The target is the dihydrolipoyllysine-residue acetyltransferase component of the pyruvate dehydrogenase complex.

Target sequence: MSTAISVPDDLWEGDNEGVITAWLVDDGSRVSQGDLIAEVMVEKAQYEIEAPAAGVLSIAKQEDEVVTKGTTIATLEA

Starting antibody Fv, numbered sequentially along each chain: VH: QVQLQQSGPRLVRPSQTLSLTCAISGDSIDSQISKWSWIRQSPSRGLEWLGRTALHGHPKNYYAVSVKSRITVNPDTSRNQFTLQLNSVTPEDTALYYCARMSISLDHLGGKDYWGQGTLVTVSS VL: QSALTQPASVSGSPGQSITISCTGTSSDVGRFGRVSWYQQHPDKAPKVLLYDVSKRPSGVSSRFSGSKSGNTASLTISGLQAEDQADYHCSSYTTNNVYVFGGGTKLTVL

Modelled complex:
């Protein structure tokens, strides 16, 4: 069962694009719900993304890629 | 040049609250990429990260499990500083305490962290 | 809380290479890609030596290198010099966004 991890709509104010600046977890690693997994830079502010569930992380958007709210950046396999 | 200057007592009695202050110059505590941390060091346990605060992005305080029930890290934007409060101290809390600016990605900080000078706190009757 | 395991001490002669290990678990070193190494000289605060497993901050010699495999990260110092005598600490995130350090390694240059 696969869960999409998307940039939350309420993570920052406005509709600006962000850039993934860091993946804190190695691709293919199992994470726990609530682990910090990624950071996104928007207008020189960094925002942290937490895993919404436990599972094996498969990264879809790499560091330095541009993202918007709602972009799927990774998946979790239970 | 980012500098962190610590202040606070060097002797605290058991059961009291340990309070330390870290004043920031050369950066703002509400910097958009900085995480402000407290770390302590003792001969028996080495370096121990205690917790951090951040004011921008997705601001959350995170604390080490070992102290989570007793610790508070508070920012003070008006004075450009942050504090450590550790309640109900015992002699096991005797350590050299550091504040630090830490970031998940040091690339944005030129690959540098910044630490205060350290404050040796003794918890004793 | 989980400590990362480092040897208590290592030693080497000038010019040799030495490696310091940092062994954690699948909940820290084996999961997170943000393993760091700190160098600490006597009576000084630690300073970051390597971050993100293998990246060197500006001003850190290329004699310092890092790697990670499974639950173990490694710091290698080649061309050992007297000023490398210091304590070395590794660190990682762990679950619930807690940050942990290893027990530290005292490097002696003989």
């Amino acid at each position: 069962m696969s869960t999409a991890i998307s940039v939350p709509d309420d993570l920052w104010e406005g509709d600006n694009e962000g850039v993934i600046t860091a993946w804190l977890v190695d691709d293919g690693s199992r994470v726990s719900q609530g682990d910090l997994i990624a950071e996104v830079m928007v207008e020189k502010a960094q925002y942290e993304i937490e895993a919404p569930a436990a599972g094996v992380l498969s990264i879809a958007k790499q560091e330095d890629e541009v993202v918007t709210k709602g972009t799927t950046i990774a998946t979790l396999e239970a | 040049q980012v500098q962190l200057q610590q202040s606070g007592p060097r002797l605290v009695r058991p059961s009291q609250t340990l309070s330390l202050t870290c004043a920031i110059s050369g950066d703002s505590i509400d910097s958009q990429i900085s995480k402000w941390s407290w770390i302590r060091q003792s001969p028996s346990r080495g370096l121990e990260w205690l917790g951090r605060t951040a004011l921008h992005g997705h601001p959350k305080n995170y604390y080490a499990v070992s102290v989570k029930s007793r610790i508070t890290v508070n920012p003070d934007t008006s004075r450009n500083q942050f504090t450590l409060q550790l309640n109900s101290v015992t002699p096991e809390d005797t350590a050299l305490y550091y504040c630090a600016r830490m970031s998940i990605s040091l690339d944005h900080l030129g690959g540098k962290d910044y630490w205060g000078q350290g404050t040796l706190v003794t918890v004793s009757s | 809380q989980s400590a990362l395991t480092q040897p208590a001490s290592v030693s080497g002669s000038p010019g040799q290479s030495i490696t310091i290990s940092c062994t954690g678990t699948s909940s820290d070193v084996g999961r997170f890609g943000r393993v760091s190494w700190y160098q600490q000289h006597p009576d000084k605060a630690p300073k970051v030596l390597l971050y993100d497993v293998s990246k060197r901050p500006s001003g850190v010699s290329s004699r310092f290198s890092g790697s990670k495999s499974g639950n173990t990260a490694s710091l290698t110092i080649s061309g050992l010099q007297a000023e490398d005598q210091a304590d070395y600490h590794c660190s990682s995130y762990t679950t619930n966004n807690v940050y942990v350090f290893g027990g530290g390694t005292k490097l002696t240059v003989l």

All structures and outcomes here are computational predictions, with no experimental measurement behind them.

## Mutant 1: light p.Asn97Phe

Light Asn97 in CDR-L3 hydrogen-bonded to the backbone of target Gly34 and Leu36 and packed against target Asp35 and Leu36. With phenylalanine there, predicted affinity decreased sharply, so the starting Fv remained the working design. The mutant had no reliable binding pose. A phenyl ring cannot replace the amide's hydrogen bonds, which probably accounted for the loss.

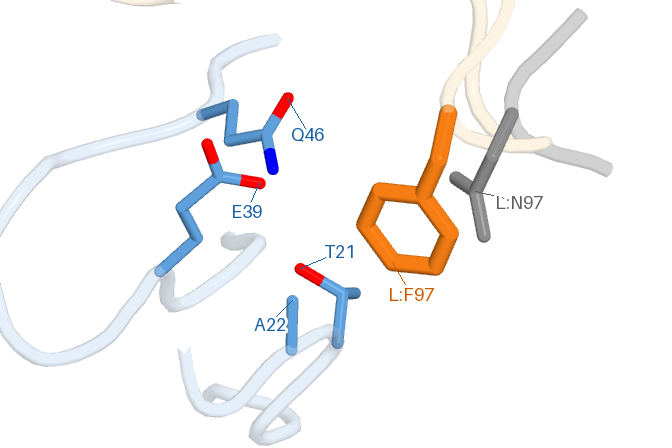
Light p.Asn97Phe near target Thr21, Ala22, Glu39 and Gln46, with the old binder overlaid on the new pose (old side chain gray, new one orange, target residues blue). In every panel, a dashed line is a polar contact in that particular model; the text follows the consensus of the predictions, so the two can differ.

## Mutant 2: light p.Arg34Ile

Light Arg34 in CDR-L1 lay against target Ala22 and Leu24 and formed a salt bridge with target Glu63. The isoleucine mutant scored far below the working design and could not be placed with confidence. Isoleucine offers a greasy surface but no charge, so losing the salt bridge was a likely cause.

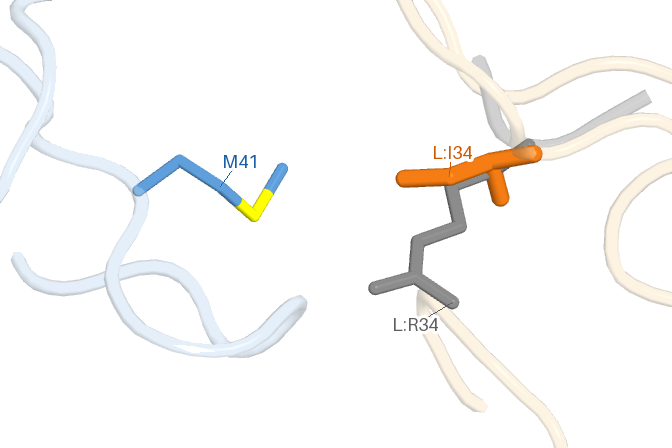
Light p.Arg34Ile near target Met41, with the old binder overlaid on the new pose.

## Mutant 3: light p.Thr95Leu

Light Thr95 in CDR-L3 only grazed target Ser32 and Asp35. Leucine was predicted to weaken binding and was not kept. The pose was uncertain, but a larger, nonpolar side chain plausibly suited these polar neighbours less well than a hydroxyl did.

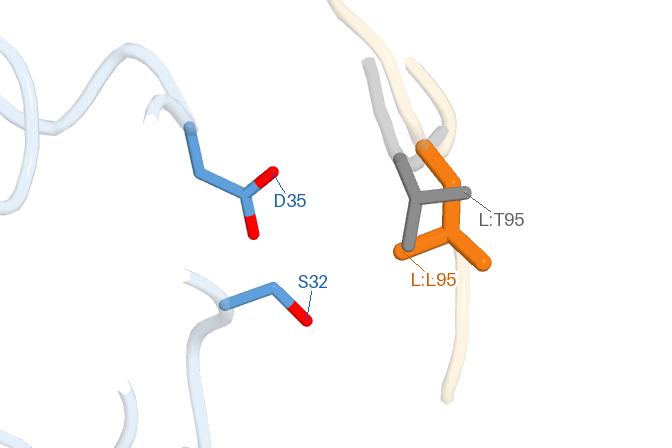
Light p.Thr95Leu beside target Ser32 and Asp35.

## Mutant 4: heavy p.Ile104Leu

Heavy Ile104 in CDR-H3 made marginal contact with target Leu24. Switching to leucine left predicted affinity about the same, and isoleucine stayed. The leucine packed against target Leu24, Leu36 and Glu48, so a wider set of contacts did not translate into a gain.

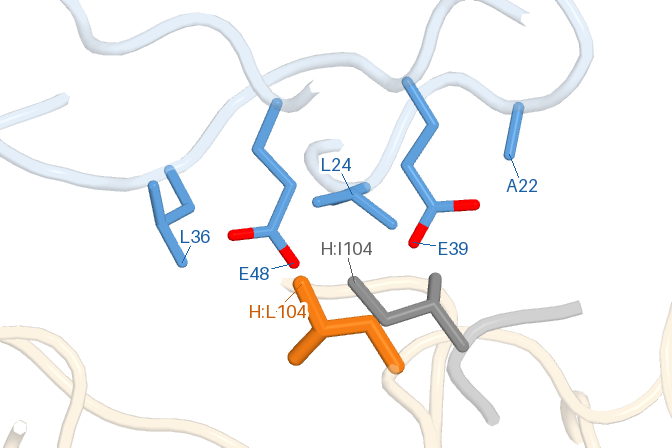
Heavy p.Ile104Leu among target Ala22, Leu24, Leu36, Glu39 and Glu48.

## Mutant 5: light p.Gly30Arg

Light Gly30 in CDR-L1 sat just within reach of target Asp26 and Ser29. With arginine, the modelled interaction got stronger, and this mutant became the working design.

The new residue packed against target Ser29 and Arg30, and its backbone hydrogen-bonded to that serine. These contacts may have outweighed the losses nearby: light Arg31 gave up its backbone hydrogen bond with target Asp26, and light Phe32 came off target Val25.

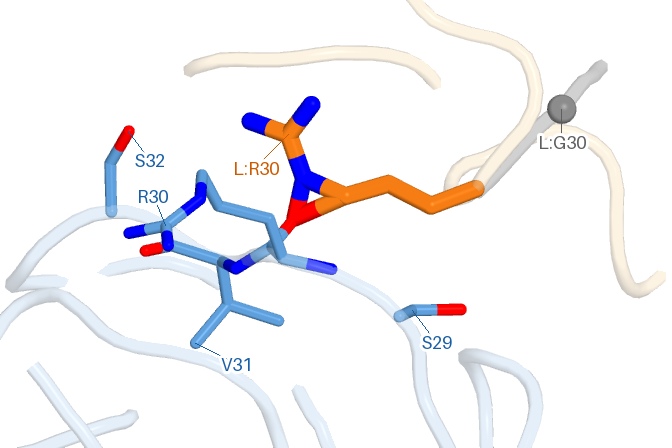
Light p.Gly30Arg alongside target Ser29, Arg30, Val31 and Ser32.

## Mutant 6: heavy p.Gln32Asp/p.His56Arg

Heavy Gln32 in CDR-H1 rested on target Lys44 and Ala45 and shared a backbone hydrogen bond with target Gln46, which heavy His56 in CDR-H2 brushed. The double mutant scored level with the working design, and neither edit was kept. Both new residues reproduced the old contacts, consistent with a main-chain bond that depended little on the side chain.

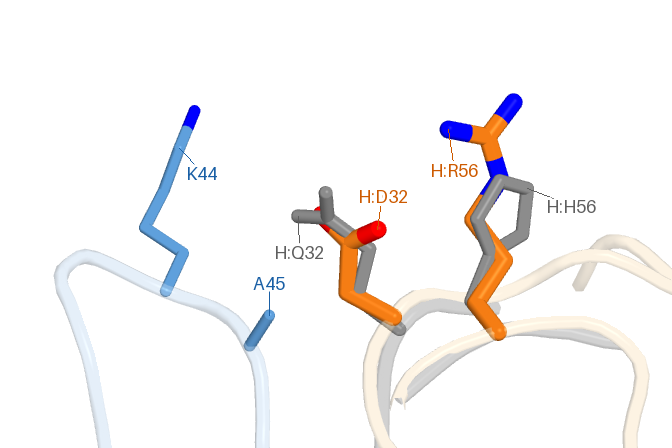
Heavy p.Gln32Asp/p.His56Arg with target Lys44 and Ala45.

## Mutant 7: light p.Asn96His

Light Asn96 in CDR-L3 used its backbone to hydrogen-bond to target Asp35. The histidine mutant was predicted to bind much worse and was dropped. It gave no trustworthy pose, and a backbone contact alone does not explain such sensitivity. Perhaps asparagine supported a loop shape that the bulkier ring disturbed.

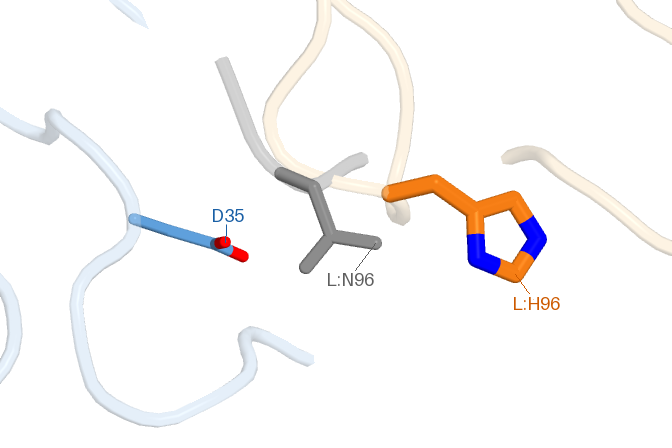
Light p.Asn96His next to target Asp35.

## Mutant 8: light p.Arg31Ile/p.Tyr93Leu

Light Arg31 in CDR-L1 packed against target Asp35 and formed a salt bridge with it, while light Tyr93 in CDR-L3 had no consistent target contact. Predicted affinity increased, and both edits entered the working design.

Light Ile31 made no lasting contact, and light Leu93 only skimmed target Leu36. These contacts do not explain the gain, and neither edit can be credited separately. The salt bridge was apparently dispensable in this combination.

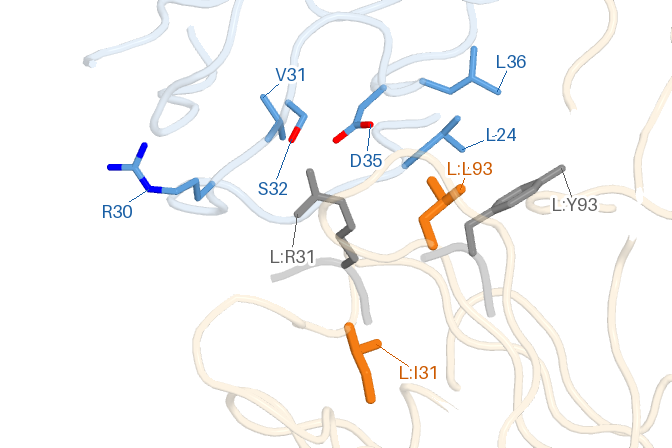
Light p.Arg31Ile/p.Tyr93Leu with target Leu24, Arg30, Ser32, Asp35 and Leu36.

## Mutant 9: light p.Arg34Leu

Light Arg34 now hydrogen-bonded to the backbone of target Trp23, in addition to its contacts with target Ala22, Leu24 and Glu63. Leucine was predicted to weaken binding greatly, so arginine stayed. No dependable pose emerged. Like isoleucine, leucine probably fell short because it could supply neither the charge nor a side-chain hydrogen bond.

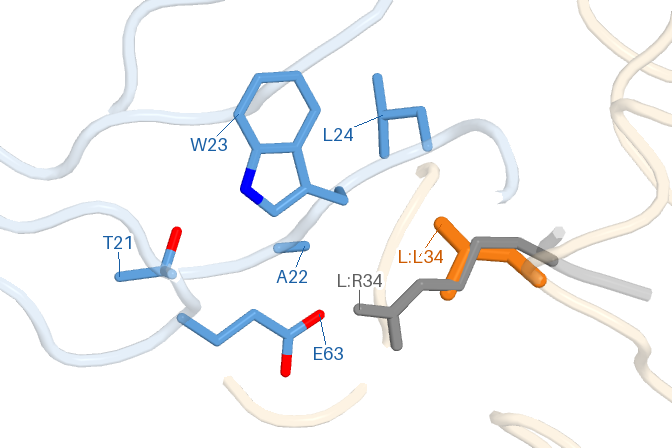
Light p.Arg34Leu among target Thr21, Ala22, Trp23, Leu24 and Glu63.

## Mutant 10: heavy p.Ser103Arg

Heavy Ser103 in CDR-H3 lightly touched target Glu39. With arginine, the modelled interaction got much weaker, and the edit was discarded.

The arginine hydrogen-bonded to target Gln46 instead of pairing with the glutamate. Heavy Ile33 and Lys35 lost their contacts with that glutamine, and heavy Lys60 lost its salt bridge to target Glu50. The long side chain seemingly rearranged the interface, at a cost that new contacts from heavy His58 and light Phe32 did not repay.

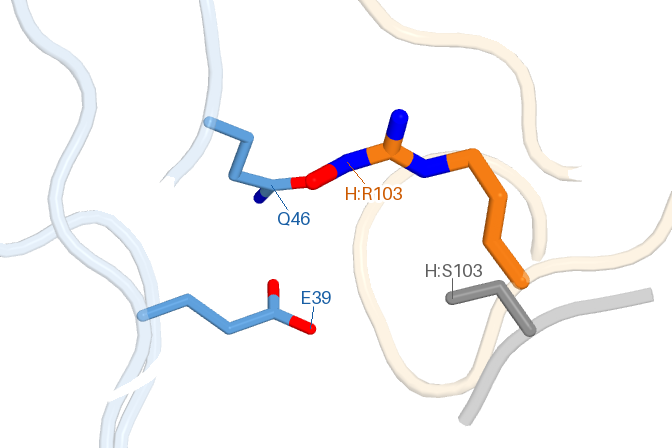
Heavy p.Ser103Arg with target Glu39 and Gln46.

## Mutant 11: heavy p.Gly57Pro

Heavy Gly57 in CDR-H2 made only glancing contact with target Gln46, Tyr47 and Glu48. The proline mutant scored above the working design and replaced it.

Proline packed against target Tyr47, and neighbouring heavy His56 gained a hydrogen bond to the backbone of target Gln46, although heavy Ile33 lost its packing on that residue. The ring may have both stiffened the loop and given the tyrosine a compact nonpolar partner.

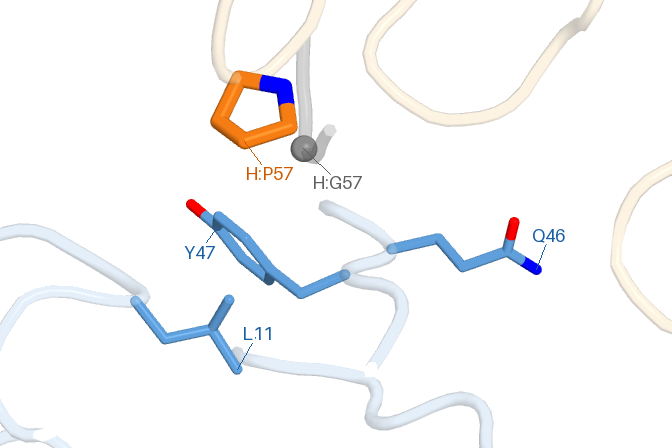
Heavy p.Gly57Pro near target Leu11, Gln46 and Tyr47.

## Mutant 12: light p.Arg30His

By this point, light Arg30 in CDR-L1 only brushed target Ser29 and Arg30. Histidine made no appreciable difference to predicted affinity and was not adopted. It kept the same faint contacts, suggesting that this position did not specifically need arginine.

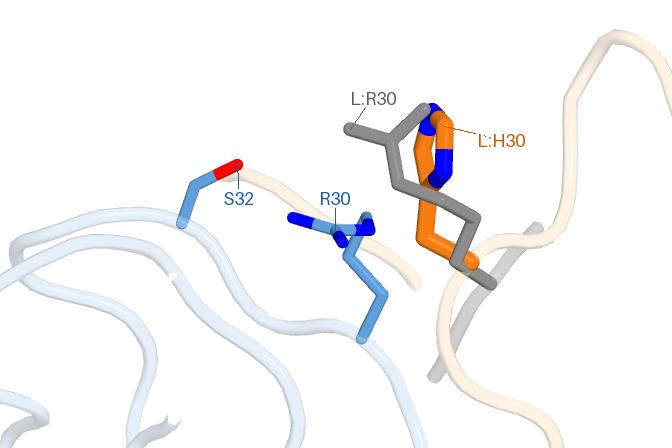
Light p.Arg30His beside target Arg30 and Ser32.

## Mutant 13: light p.Asn97Leu

Light Asn97 still hydrogen-bonded to the backbone of target Gly34 and Leu36 while resting on target Asp35 and Leu36. The leucine mutant scored far below the working design, with no reliable pose. Leucine is much closer to asparagine in size than phenylalanine is, so missing hydrogen bonds fitted both results better than bulk alone.

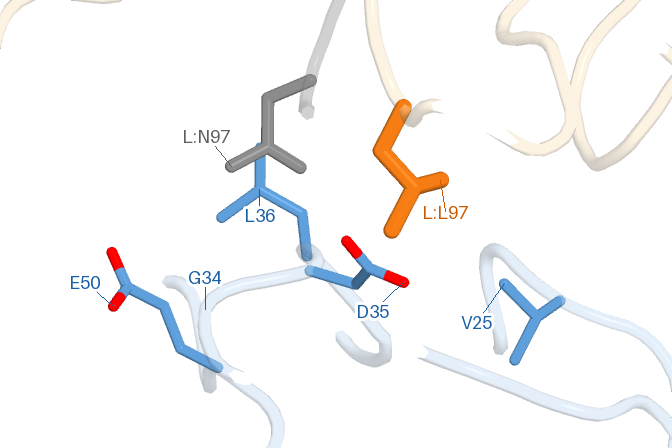
Light p.Asn97Leu with target Val25, Gly34, Asp35, Leu36 and Glu50.

## Mutant 14: light p.Arg34Ile

This edit recurred in the updated working design, where light Arg34 contacted target Ala22, Trp23, Leu24 and Glu63. Predicted affinity again decreased steeply, and arginine was retained. The pose was uncertain, but the intervening edits had apparently not relieved the dependence on this side chain.

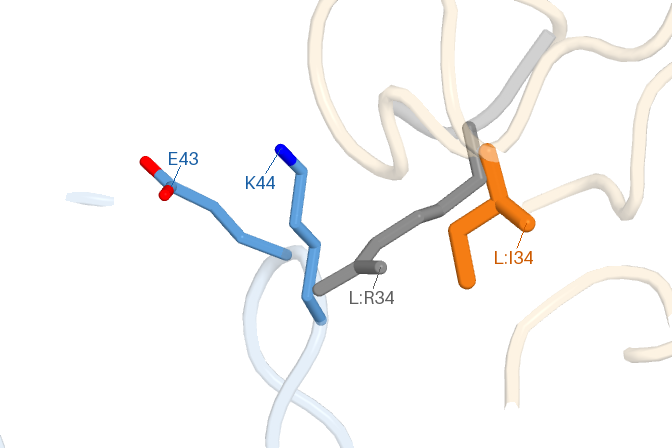
Light p.Arg34Ile near target Glu43 and Lys44, with the old binder overlaid on the new pose.

## Mutant 15: light p.Arg34Trp

Tryptophan next replaced light Arg34, which spanned the same target patch from Ala22 to Leu24 and paired with target Glu63. The mutant was predicted to bind far worse and was set aside.

Tryptophan kept the packing on target Leu24, and heavy Ile104 gained contact with target Glu39, but the salt bridge and hydrogen bond were gone. Together with isoleucine and leucine, this suggested that hydrophobic contact could not substitute for arginine's polar interactions.

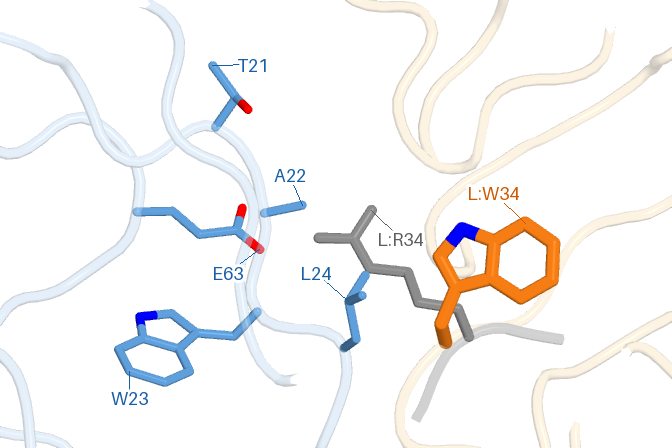
Light p.Arg34Trp among target Thr21, Ala22, Trp23, Leu24 and Glu63.

## Mutant 16: heavy p.Pro57Tyr

Heavy Pro57 in CDR-H2 sat against target Tyr47. Tyrosine made the modelled interaction much weaker, so proline stayed.

The new ring lay against target Glu39, Gln46 and Glu48 instead. Heavy Gln32 shifted from target Ala45 to Lys44 and lost its backbone bond with target Gln46, while heavy Lys35 traded its hydrogen bond to that glutamine for salt bridges with target Glu39 and Glu48. The bulky ring probably pushed the heavy chain out of its favored alignment.

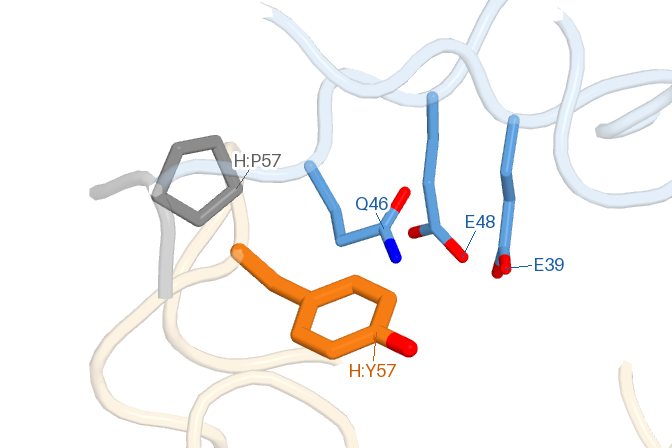
Heavy p.Pro57Tyr near target Glu39, Gln46 and Glu48, with the old binder overlaid on the new pose.

## Mutant 17: heavy p.Arg52Phe/p.Ile104Val

Heavy Arg52 in CDR-H2 formed a salt bridge with target Glu48, and heavy Ile104 in CDR-H3 now packed against target Leu24. Together the edits were predicted to weaken binding severely, and neither was kept. The complex could not be modelled confidently. Losing the charge pair was a plausible cause, though the shorter valine may also have contributed.

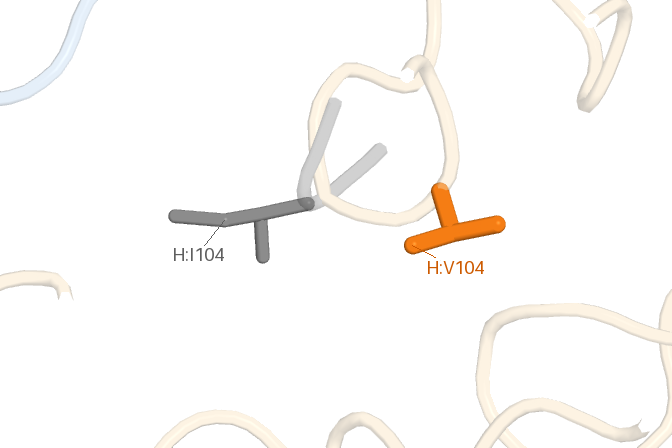
Heavy p.Ile104Val, with the old binder overlaid on the new pose and no target residue near enough to draw.

## Mutant 18: light p.Gly33Lys

Light Gly33 in CDR-L1 lay at the fringe of target Leu24, Val25 and Asp26. The lysine mutant scored about the same as the working design and was not carried forward.

Lysine packed against target Leu24 and Val25 and formed a salt bridge with target Asp26, but light Lys68 lost its own bridge to that aspartate. Light Val29 gained packing, while light Arg34 came off target Leu24, light Asn96 lost its bond to target Asp35, and light Asp28 approached that like-charged residue. The gains and losses likely cancelled.

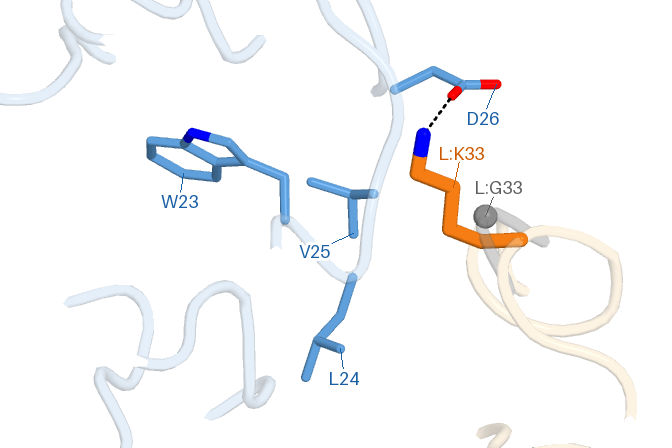
Light p.Gly33Lys alongside target Trp23, Leu24, Val25 and Asp26.

## The final design and what the target favors

The best design was mutant 11, carrying light p.Gly30Arg/p.Arg31Ile/p.Tyr93Leu and heavy p.Gly57Pro. It was predicted to bind far better than the start, with a confidently modelled interface.

Final sequence: VH: QVQLQQSGPRLVRPSQTLSLTCAISGDSIDSQISKWSWIRQSPSRGLEWLGRTALHPHPKNYYAVSVKSRITVNPDTSRNQFTLQLNSVTPEDTALYYCARMSISLDHLGGKDYWGQGTLVTVSS VL: QSALTQPASVSGSPGQSITISCTGTSSDVRIFGRVSWYQQHPDKAPKVLLYDVSKRPSGVSSRFSGSKSGNTASLTISGLQAEDQADYHCSSLTTNNVYVFGGGTKLTVL

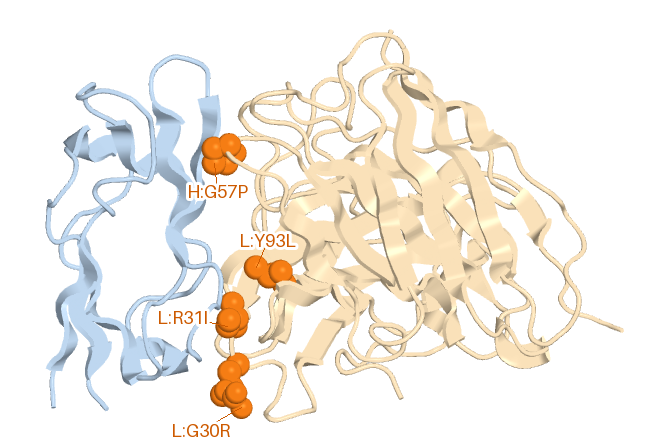
The final complex, with the target pale blue, the binder pale orange and side chains that differ from the start as orange spheres.

The predictions favored well-placed polar side chains against this acidic surface. The clearest were light Arg34, reaching target Glu63 and the Trp23 backbone, and light Asn97, bonding to the target backbone at Gly34 and Leu36. Small polar residues were also preferred at light 95 and 96, near target Asp35. Heavy Arg52 probably mattered opposite target Glu48, although it was never changed alone. Heavy Tyr62, heavy His108 and light Lys68 also contacted the target but went untested.

Around those anchors, the models favored proline at heavy 57 against target Tyr47, with hydrogen bonds to target Gln46 preserved. They accepted isoleucine or leucine at heavy 104 and arginine or histidine at light 30, and they preferred light Ile31 and Leu93 as a pair. They argued against swapping the polar anchors for hydrophobic residues, and against bulky replacements at heavy 57 or 103, even when these created new contacts.